The target is large ribosomal subunit protein uL24 from Actinomycetota.

Target sequence: MPKTKIRRGDEVIVIAGKDKGAKGRVLEVLPRQNKVIVEAVNRVTRHEKLRMSRRGGQEGGIQHKEAAIDLSNVSLIDPDDKKRVRVGFRTNEDGTKSRVTKRSGSDL

Starting minibinder: QSEEERKLKEKLFELFKKTIKKYGGREPNKEDMEEFEYIVELFQEANISNKTLEEFEEVIDGHVKFYIEELANQ

Predicted starting complex, target first:
């Protein structure tokens, strides 16, 4: 499993691009594309085809979804105090790696 | 370690120095150099080889601004 500094569930702030200043939780990391999807950031309008569902309701229509942004455009923050967090990796005694903050060395 | 990677890191460092001076009013100190290496790691993980110089500068500017602001709040 790749070891990236940004993971699903992290809180981030956008530091560059059109959504600069926005904060949100990471919904998905796309490491091969060097992208990340952040909740409530870079929302786009999609037009889904309308169709009749088996229950008789309409499905589709106008949808709002978060589109991916560059991984380099975000910075990790603490979800509680929104302060900047730097992360590194610690090699445990059993050879596995834990993601830690560089300032305190605490696990994330 | 290719010559291209070395030249990119040198370019990133020049942009980093420029932005540290812009937001901090000083040349990089020892702590700032730790931040530079962290930014280099982020860029390596993001595989940023296809970014323009303007895109590099914007991203470095944003990271350094956030870094300097957090230092001021300590």
């Amino acid at each position: 499993m790749p070891k990236t500094k940004i993971r699903r569930g992290d809180e981030v702030i956008v530091i560059a691009g059109k959504d600069k200043g926005a904060k949100g939780r990471v919904l998905e990391v796309l490491p091969r594309q060097n992208k990340v999807i952040v909740e409530a950031v870079n929302r786009v309008t999609r037009h889904e085809k309308l169709r009749m569902s088996r229950r008789g309701g309409q499905e589709g229509g106008i949808q709002h979804k978060e589109a991916a942004i560059d991984l380099s455009n975000v910075s990790l923050i603490d979800p509680d105090d929104k302060k900047r967090v730097r992360v590194g990796f610690r090699t445990n005694e059993d050879g596995t790696k834990s993601r830690v903050t560089k300032r305190s060395g605490s696990d994330l | 370690q290719s010559e291209e990677e070395r030249k990119l890191k040198e370019k990133l460092f020049e942009l980093f120095k420029k932005t540290i001076k812009k937001y901090g009013g000083r040349e990089p100190n020892k702590e700032d150099m730790e931040e530079f290496e962290y930014i280099v790691e982020l860029f390596q993980e993001a595989n940023i080889s296809n970014k323009t110089l303007e895109e590099f500068e914007e991203v470095i500017d944003g990271h350094v601004k956030f870094y300097i602001e957090e230092l001021a709040n300590q």

All structures and binding outcomes here are computed predictions, and none comes from an assay.

We begin with p.Glu35Met/p.Glu45Tyr/p.Phe66Glu/p.Glu70Ser, and the binder is predicted to hold the target less firmly than the starting design, our reference until something improves on it. Binder Phe66 covers target Ile13, Ile15, Ser75, Ile77 and Arg84, whereas glutamate reaches only Arg84. The replacements at 35 and 45 give up salt bridges to target Arg84, Arg86 and Lys5, and the binder settles differently.

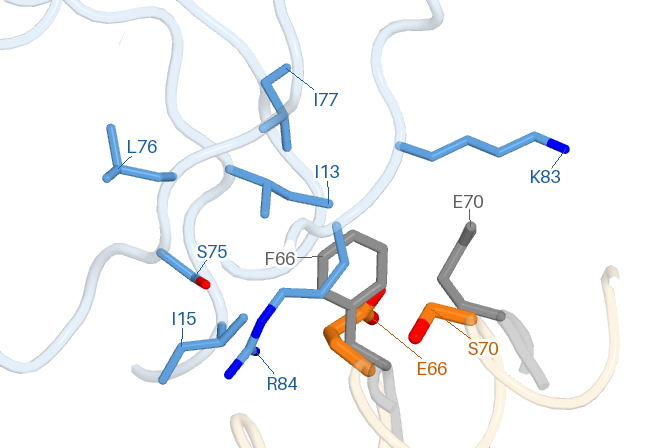
Binder p.Phe66Glu/p.Glu70Ser by target Ile13, Ile15, Ile77 and Arg84, with old side chains gray, new ones orange and target residues blue. Each close-up shows one of several predicted models, with close polar atoms joined by dashes; the text counts only contacts that most of the models share.

Next, the predicted effect of p.Val59Ile/p.Phe66Asp, judged against the reference, is a large reduction in binding. The binder cannot be placed reliably, so we have no new contacts to read. A plausible cause is aspartate's charge facing the target isoleucines that the ring covered.

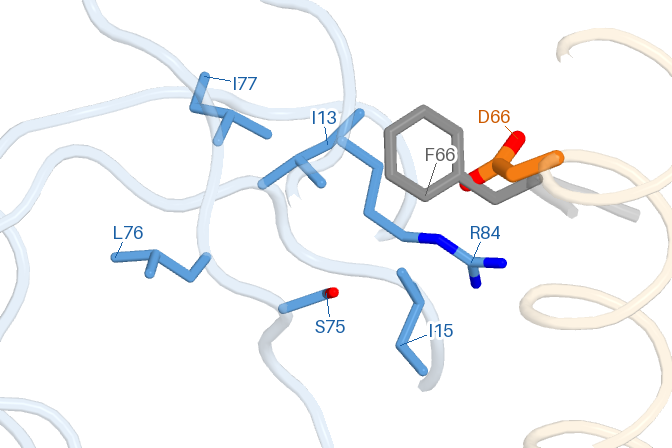
Binder p.Phe66Asp by target Ile13, Ile15 and Ile77.

With p.Leu42Pro/p.His63Tyr in place, modelled binding is far weaker, with no dependable arrangement. Binder Leu42 normally rests against target Lys5, while binder His63 hydrogen-bonds to the backbone of target Ser72. Proline may distort the binder's second helix, and tyrosine may be too long for histidine's bond.

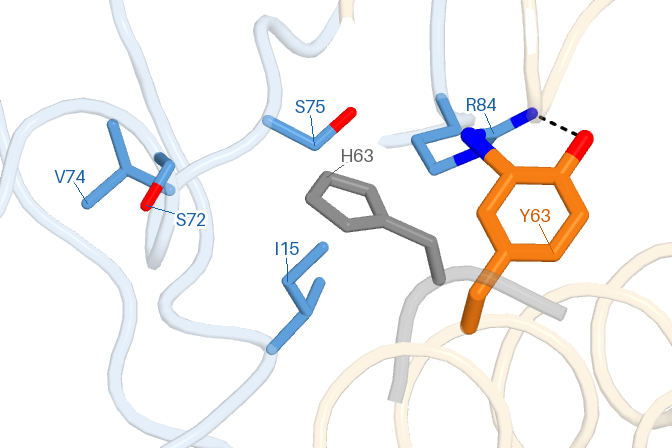
Binder p.His63Tyr by target Ile15, Ser72 and Ser75.

For p.Glu41Trp/p.Leu42Asn/p.Phe43Gln/p.Val59His, the expected effect on affinity is severely detrimental, and the binder's position is unresolved. This step removes the charge that pairs with target Lys5 and Lys102, and turns three hydrophobic side chains near target Lys5 and Ser72 polar. Either could hurt.

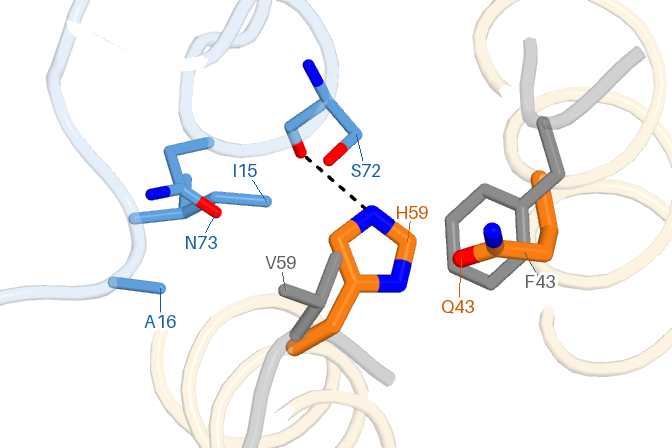
Binder p.Phe43Gln/p.Val59His by target Ile15, Ala16, Ser72 and Asn73.

With p.Glu35Lys/p.Ala46Leu/p.Val59Ser/p.Phe66Leu, the binder is predicted to grip far less firmly, and no trustworthy complex emerges. Lysine puts a positive charge where binder Glu35 paired with target Arg84 and Arg86. Repulsion is a reasonable guess, though the accompanying replacements may contribute.

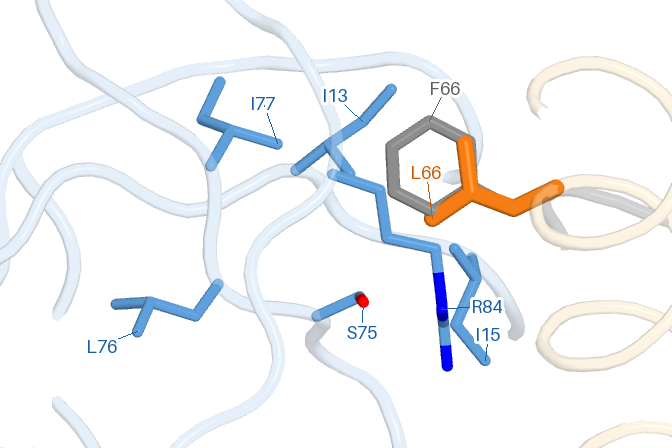
Binder p.Phe66Leu, overlaid on the reference pose, by target Ile13, Ile15 and Ile77.

The computed effect of p.Thr19Asn/p.Leu42Thr on binding is neutral, so the reference stays. Binder position 19 has no lasting target contact either way. Position 42 trades target Lys5 for Ser72, suggesting that a small branched side chain is tolerated there.

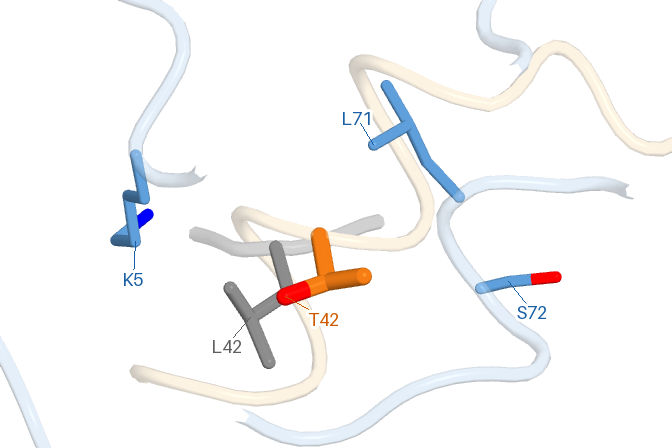
Binder p.Leu42Thr by target Lys5, Leu71 and Ser72.

With p.Leu42Ile/p.Ala46Gly/p.Val59Ile/p.Glu70Ser, predicted binding is stronger, and this becomes the reference. Both new isoleucines lie against target Ser72, while binder Gly46 loses alanine's backbone hydrogen bond to target Asn34. Binder Ser70 keeps glutamate's contact with target Arg84 and adds a bond to its backbone. Elsewhere, binder Glu34 gains a salt bridge to target Arg86. Two of these replacements appeared in losing steps, so a group's result is no verdict on each member.

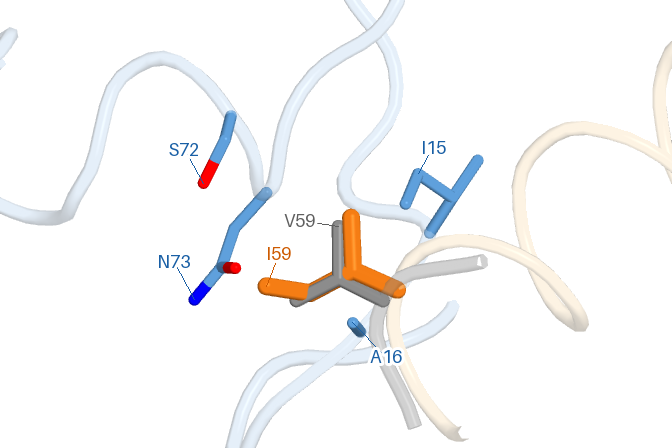
Binder p.Val59Ile by target Ile15, Ala16 and Ser72.

For p.Tyr38Phe/p.Ile39Asn/p.Glu41Phe/p.Leu71Glu, the modelled effect on affinity is strongly detrimental. The binder moves, and its Phe38 still touches target Val87 but lacks tyrosine's hydrogen bond to that backbone, presumably for want of the hydroxyl. Binder Phe41 also forfeits the salt bridge to target Lys5.

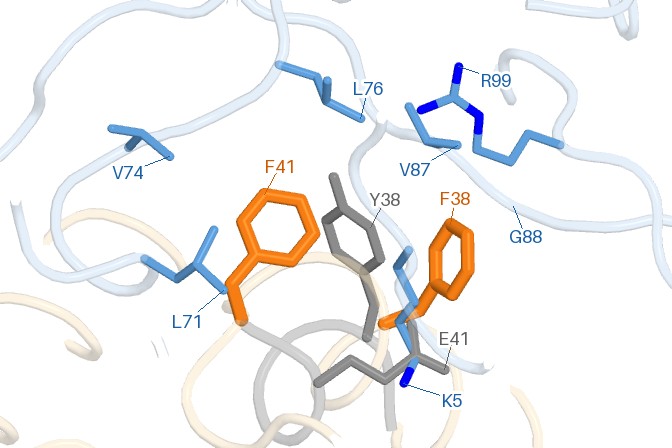
Binder p.Tyr38Phe/p.Glu41Phe by target Lys5, Val87 and Arg99, with the old binder overlaid on the new pose.

With p.Met33Leu/p.Ile48Leu, the binder is expected to hold on more firmly, and we carry both forward. Neither position steadily touches the target before or after, so their own contacts don't explain this. The effect may be indirect: binder Glu34, Ile42 and Phe43 gain contacts with target Arg86, Lys5 and Ser72, respectively.

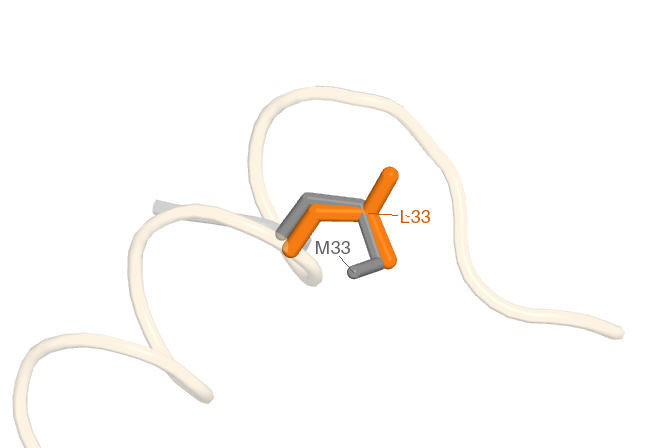
Binder p.Met33Leu, with no target residue near enough to draw.

The predicted effect of p.Phe43Thr/p.Gly62Glu is a steep drop in binding, leaving the placement uncertain. Threonine removes a ring that met target Ser72. Binder Gly62 just grazes target Ile15, and a glutamate there may crowd that hydrophobic surface.

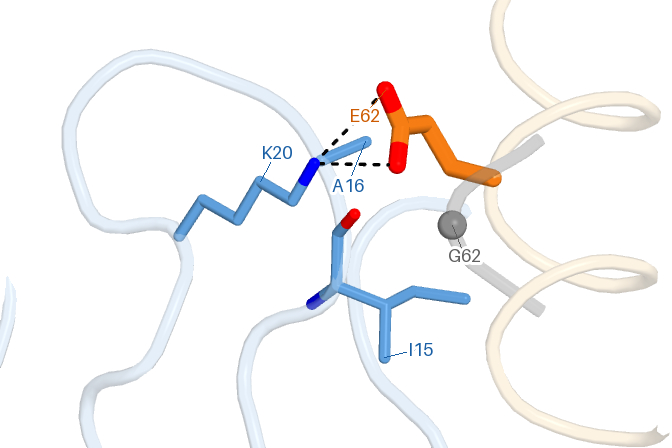
Binder p.Gly62Glu by target Ile15, Ala16 and Lys20.

With p.Glu31Ser/p.Tyr38Ile/p.His63Thr/p.Gln74Thr in place, computed binding is far weaker than for the reference, with no convincing fit. Binder Tyr38 and His63 bond to the target backbone at Val87 and Ser72, and their shorter replacements probably cannot.

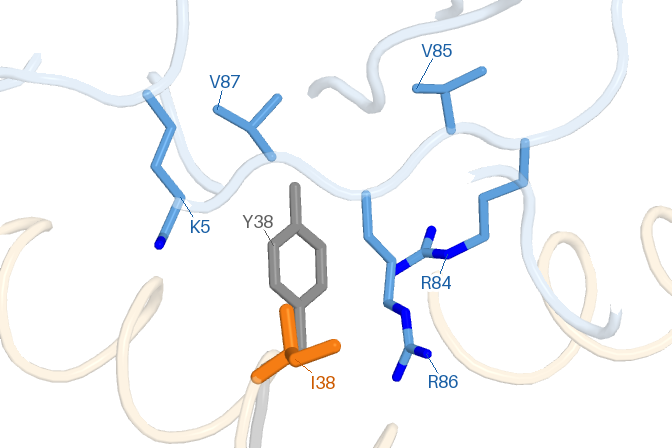
Binder p.Tyr38Ile, overlaid on the reference pose, by target Lys5, Arg86 and Val87.

For p.Tyr38Met/p.Tyr67Thr, the expected effect on affinity is detrimental. The first tyrosine engages target Lys5, Arg86 and Val87, and the second target Arg84 and Ser104. Neither replacement keeps a lasting contact as the binder repositions, and gains elsewhere apparently fail to compensate.

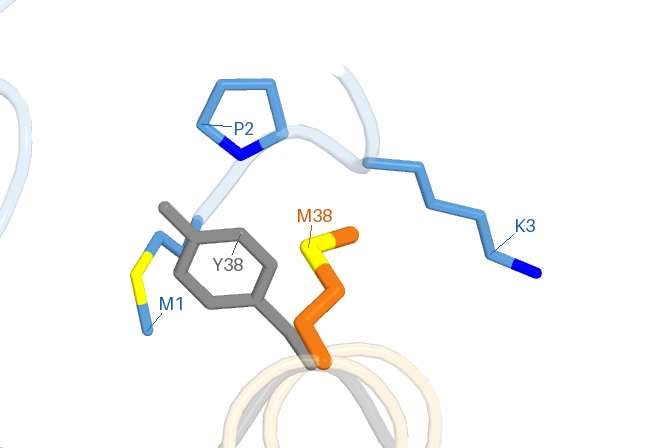
Binder p.Tyr38Met by target Met1, Pro2 and Lys3, with the old binder overlaid on the new pose.

With p.Glu35Met/p.His63Gln, the predicted hold is much looser, and the binder finds no reliable position. In the reference, both residues engage target Arg84. Methionine cannot form glutamate's salt bridge, and glutamine, although polar, may not reproduce histidine's fit against target Ile15.

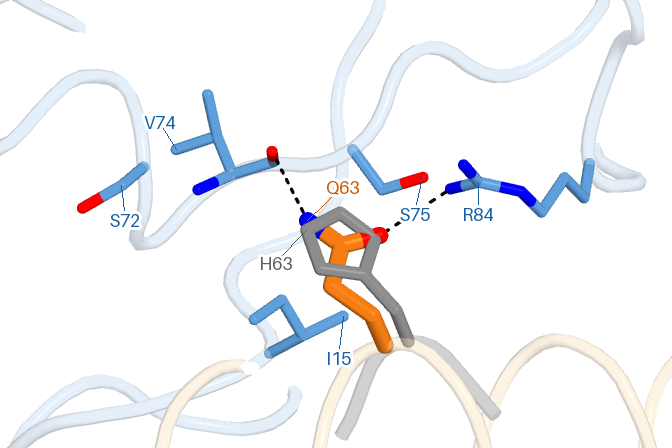
Binder p.His63Gln by target Ile15, Ser72 and Arg84.

The modelled effect of p.Glu31Gln/p.Phe43Leu on binding is an improvement, giving us a new reference. Local contacts don't explain it: binder position 31 lets go of target Gly105, and 43 now only brushes target Ser72. Binder Glu45, however, gains hydrogen bonds to target Lys5 and Asn34, which may outweigh losses at target Arg84 and Arg86.

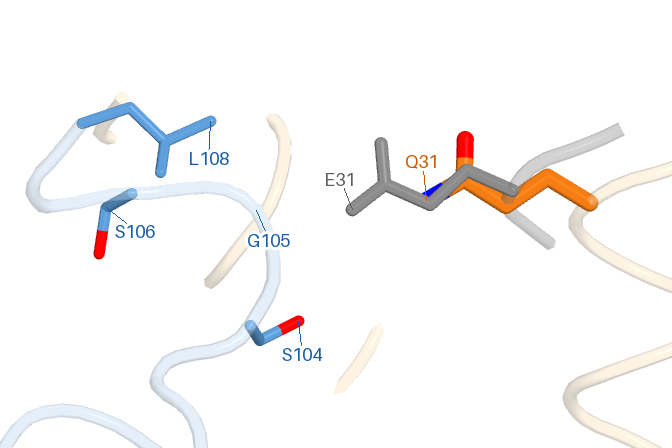
Binder p.Glu31Gln by target Ser104, Gly105 and Ser106.

With p.Glu35Met/p.Ser70Met in place, predicted binding is far weaker. Binder position 35 loses its salt bridges to target Arg84 and Arg86, and 70 its hydrogen bond to target Ser104. The binder shifts, and its Tyr38 no longer bonds to target Val87, suggesting that these polar contacts help keep it aligned.

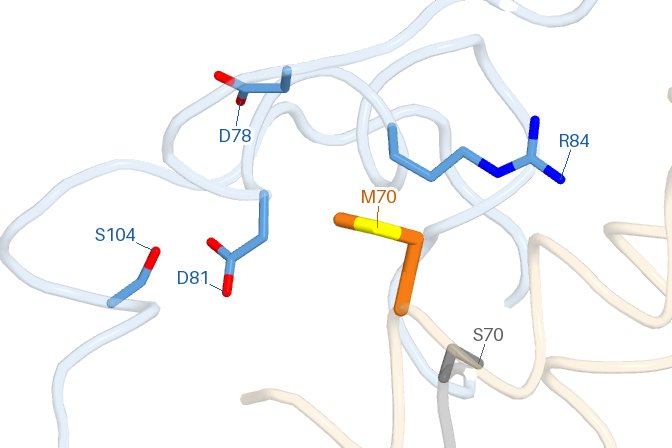
Binder p.Ser70Met by target Asp78, Arg84 and Ser104.

For p.Glu45Pro/p.Phe66Trp, the computed effect on affinity is detrimental. Proline abandons glutamate's contacts with target Thr4, Lys5, Asn34 and Leu71. Tryptophan keeps most of phenylalanine's, missing only target Ser75, so proline looks the likelier cause, though this step cannot separate them.

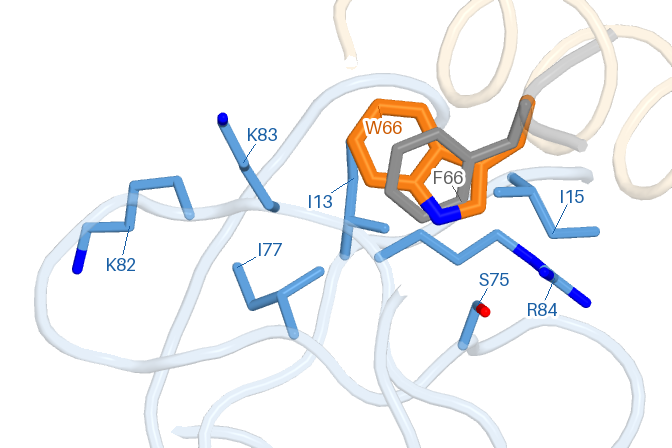
Binder p.Phe66Trp by target Ile13, Ile15, Ser75 and Ile77.

The best design overall carries p.Glu31Gln/p.Met33Leu/p.Leu42Ile/p.Phe43Leu/p.Ala46Gly/p.Ile48Leu/p.Val59Ile/p.Glu70Ser and is predicted to bind far better than the start.

Final sequence: QSEEERKLKEKLFELFKKTIKKYGGREPNKQDLEEFEYIVEILQEGNLSNKTLEEFEEIIDGHVKFYIESLANQ

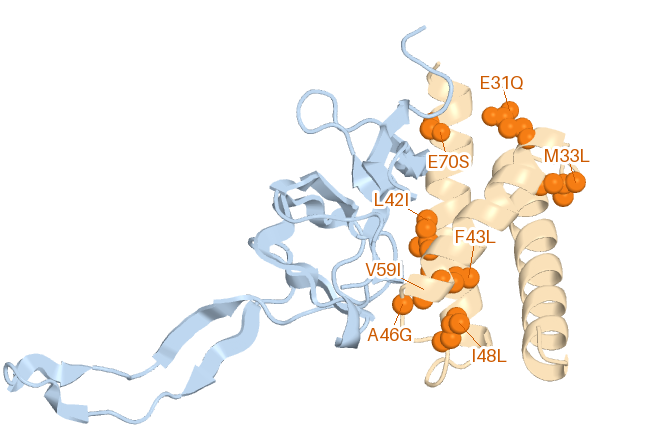
The final complex, with the target pale blue, the binder pale orange and side chains that differ from the start as orange spheres.

So what does this target want? Because replacements always come in groups, our answer is an inference. On the binder's second helix, the predictions favor glutamate at 35 for target Arg84 and Arg86, glutamates at 41 and 45 around target Lys5, and tyrosine at 38 to reach the backbone of target Val87. On the third helix, they favor histidine at 63 for the backbone of target Ser72, phenylalanine at 66 over the target's isoleucine patch, and tyrosine at 67 with a small, polar serine at 70 beside target Arg84.

Near target Ser72, they favor aliphatic side chains at binder positions 42, 43 and 59. They disfavor charge at 62 or 66, proline at 42 or 45, and removing the acids that face the target's basic residues. The predicted gains come from mostly conservative replacements around the main contacts, with those anchors left in place.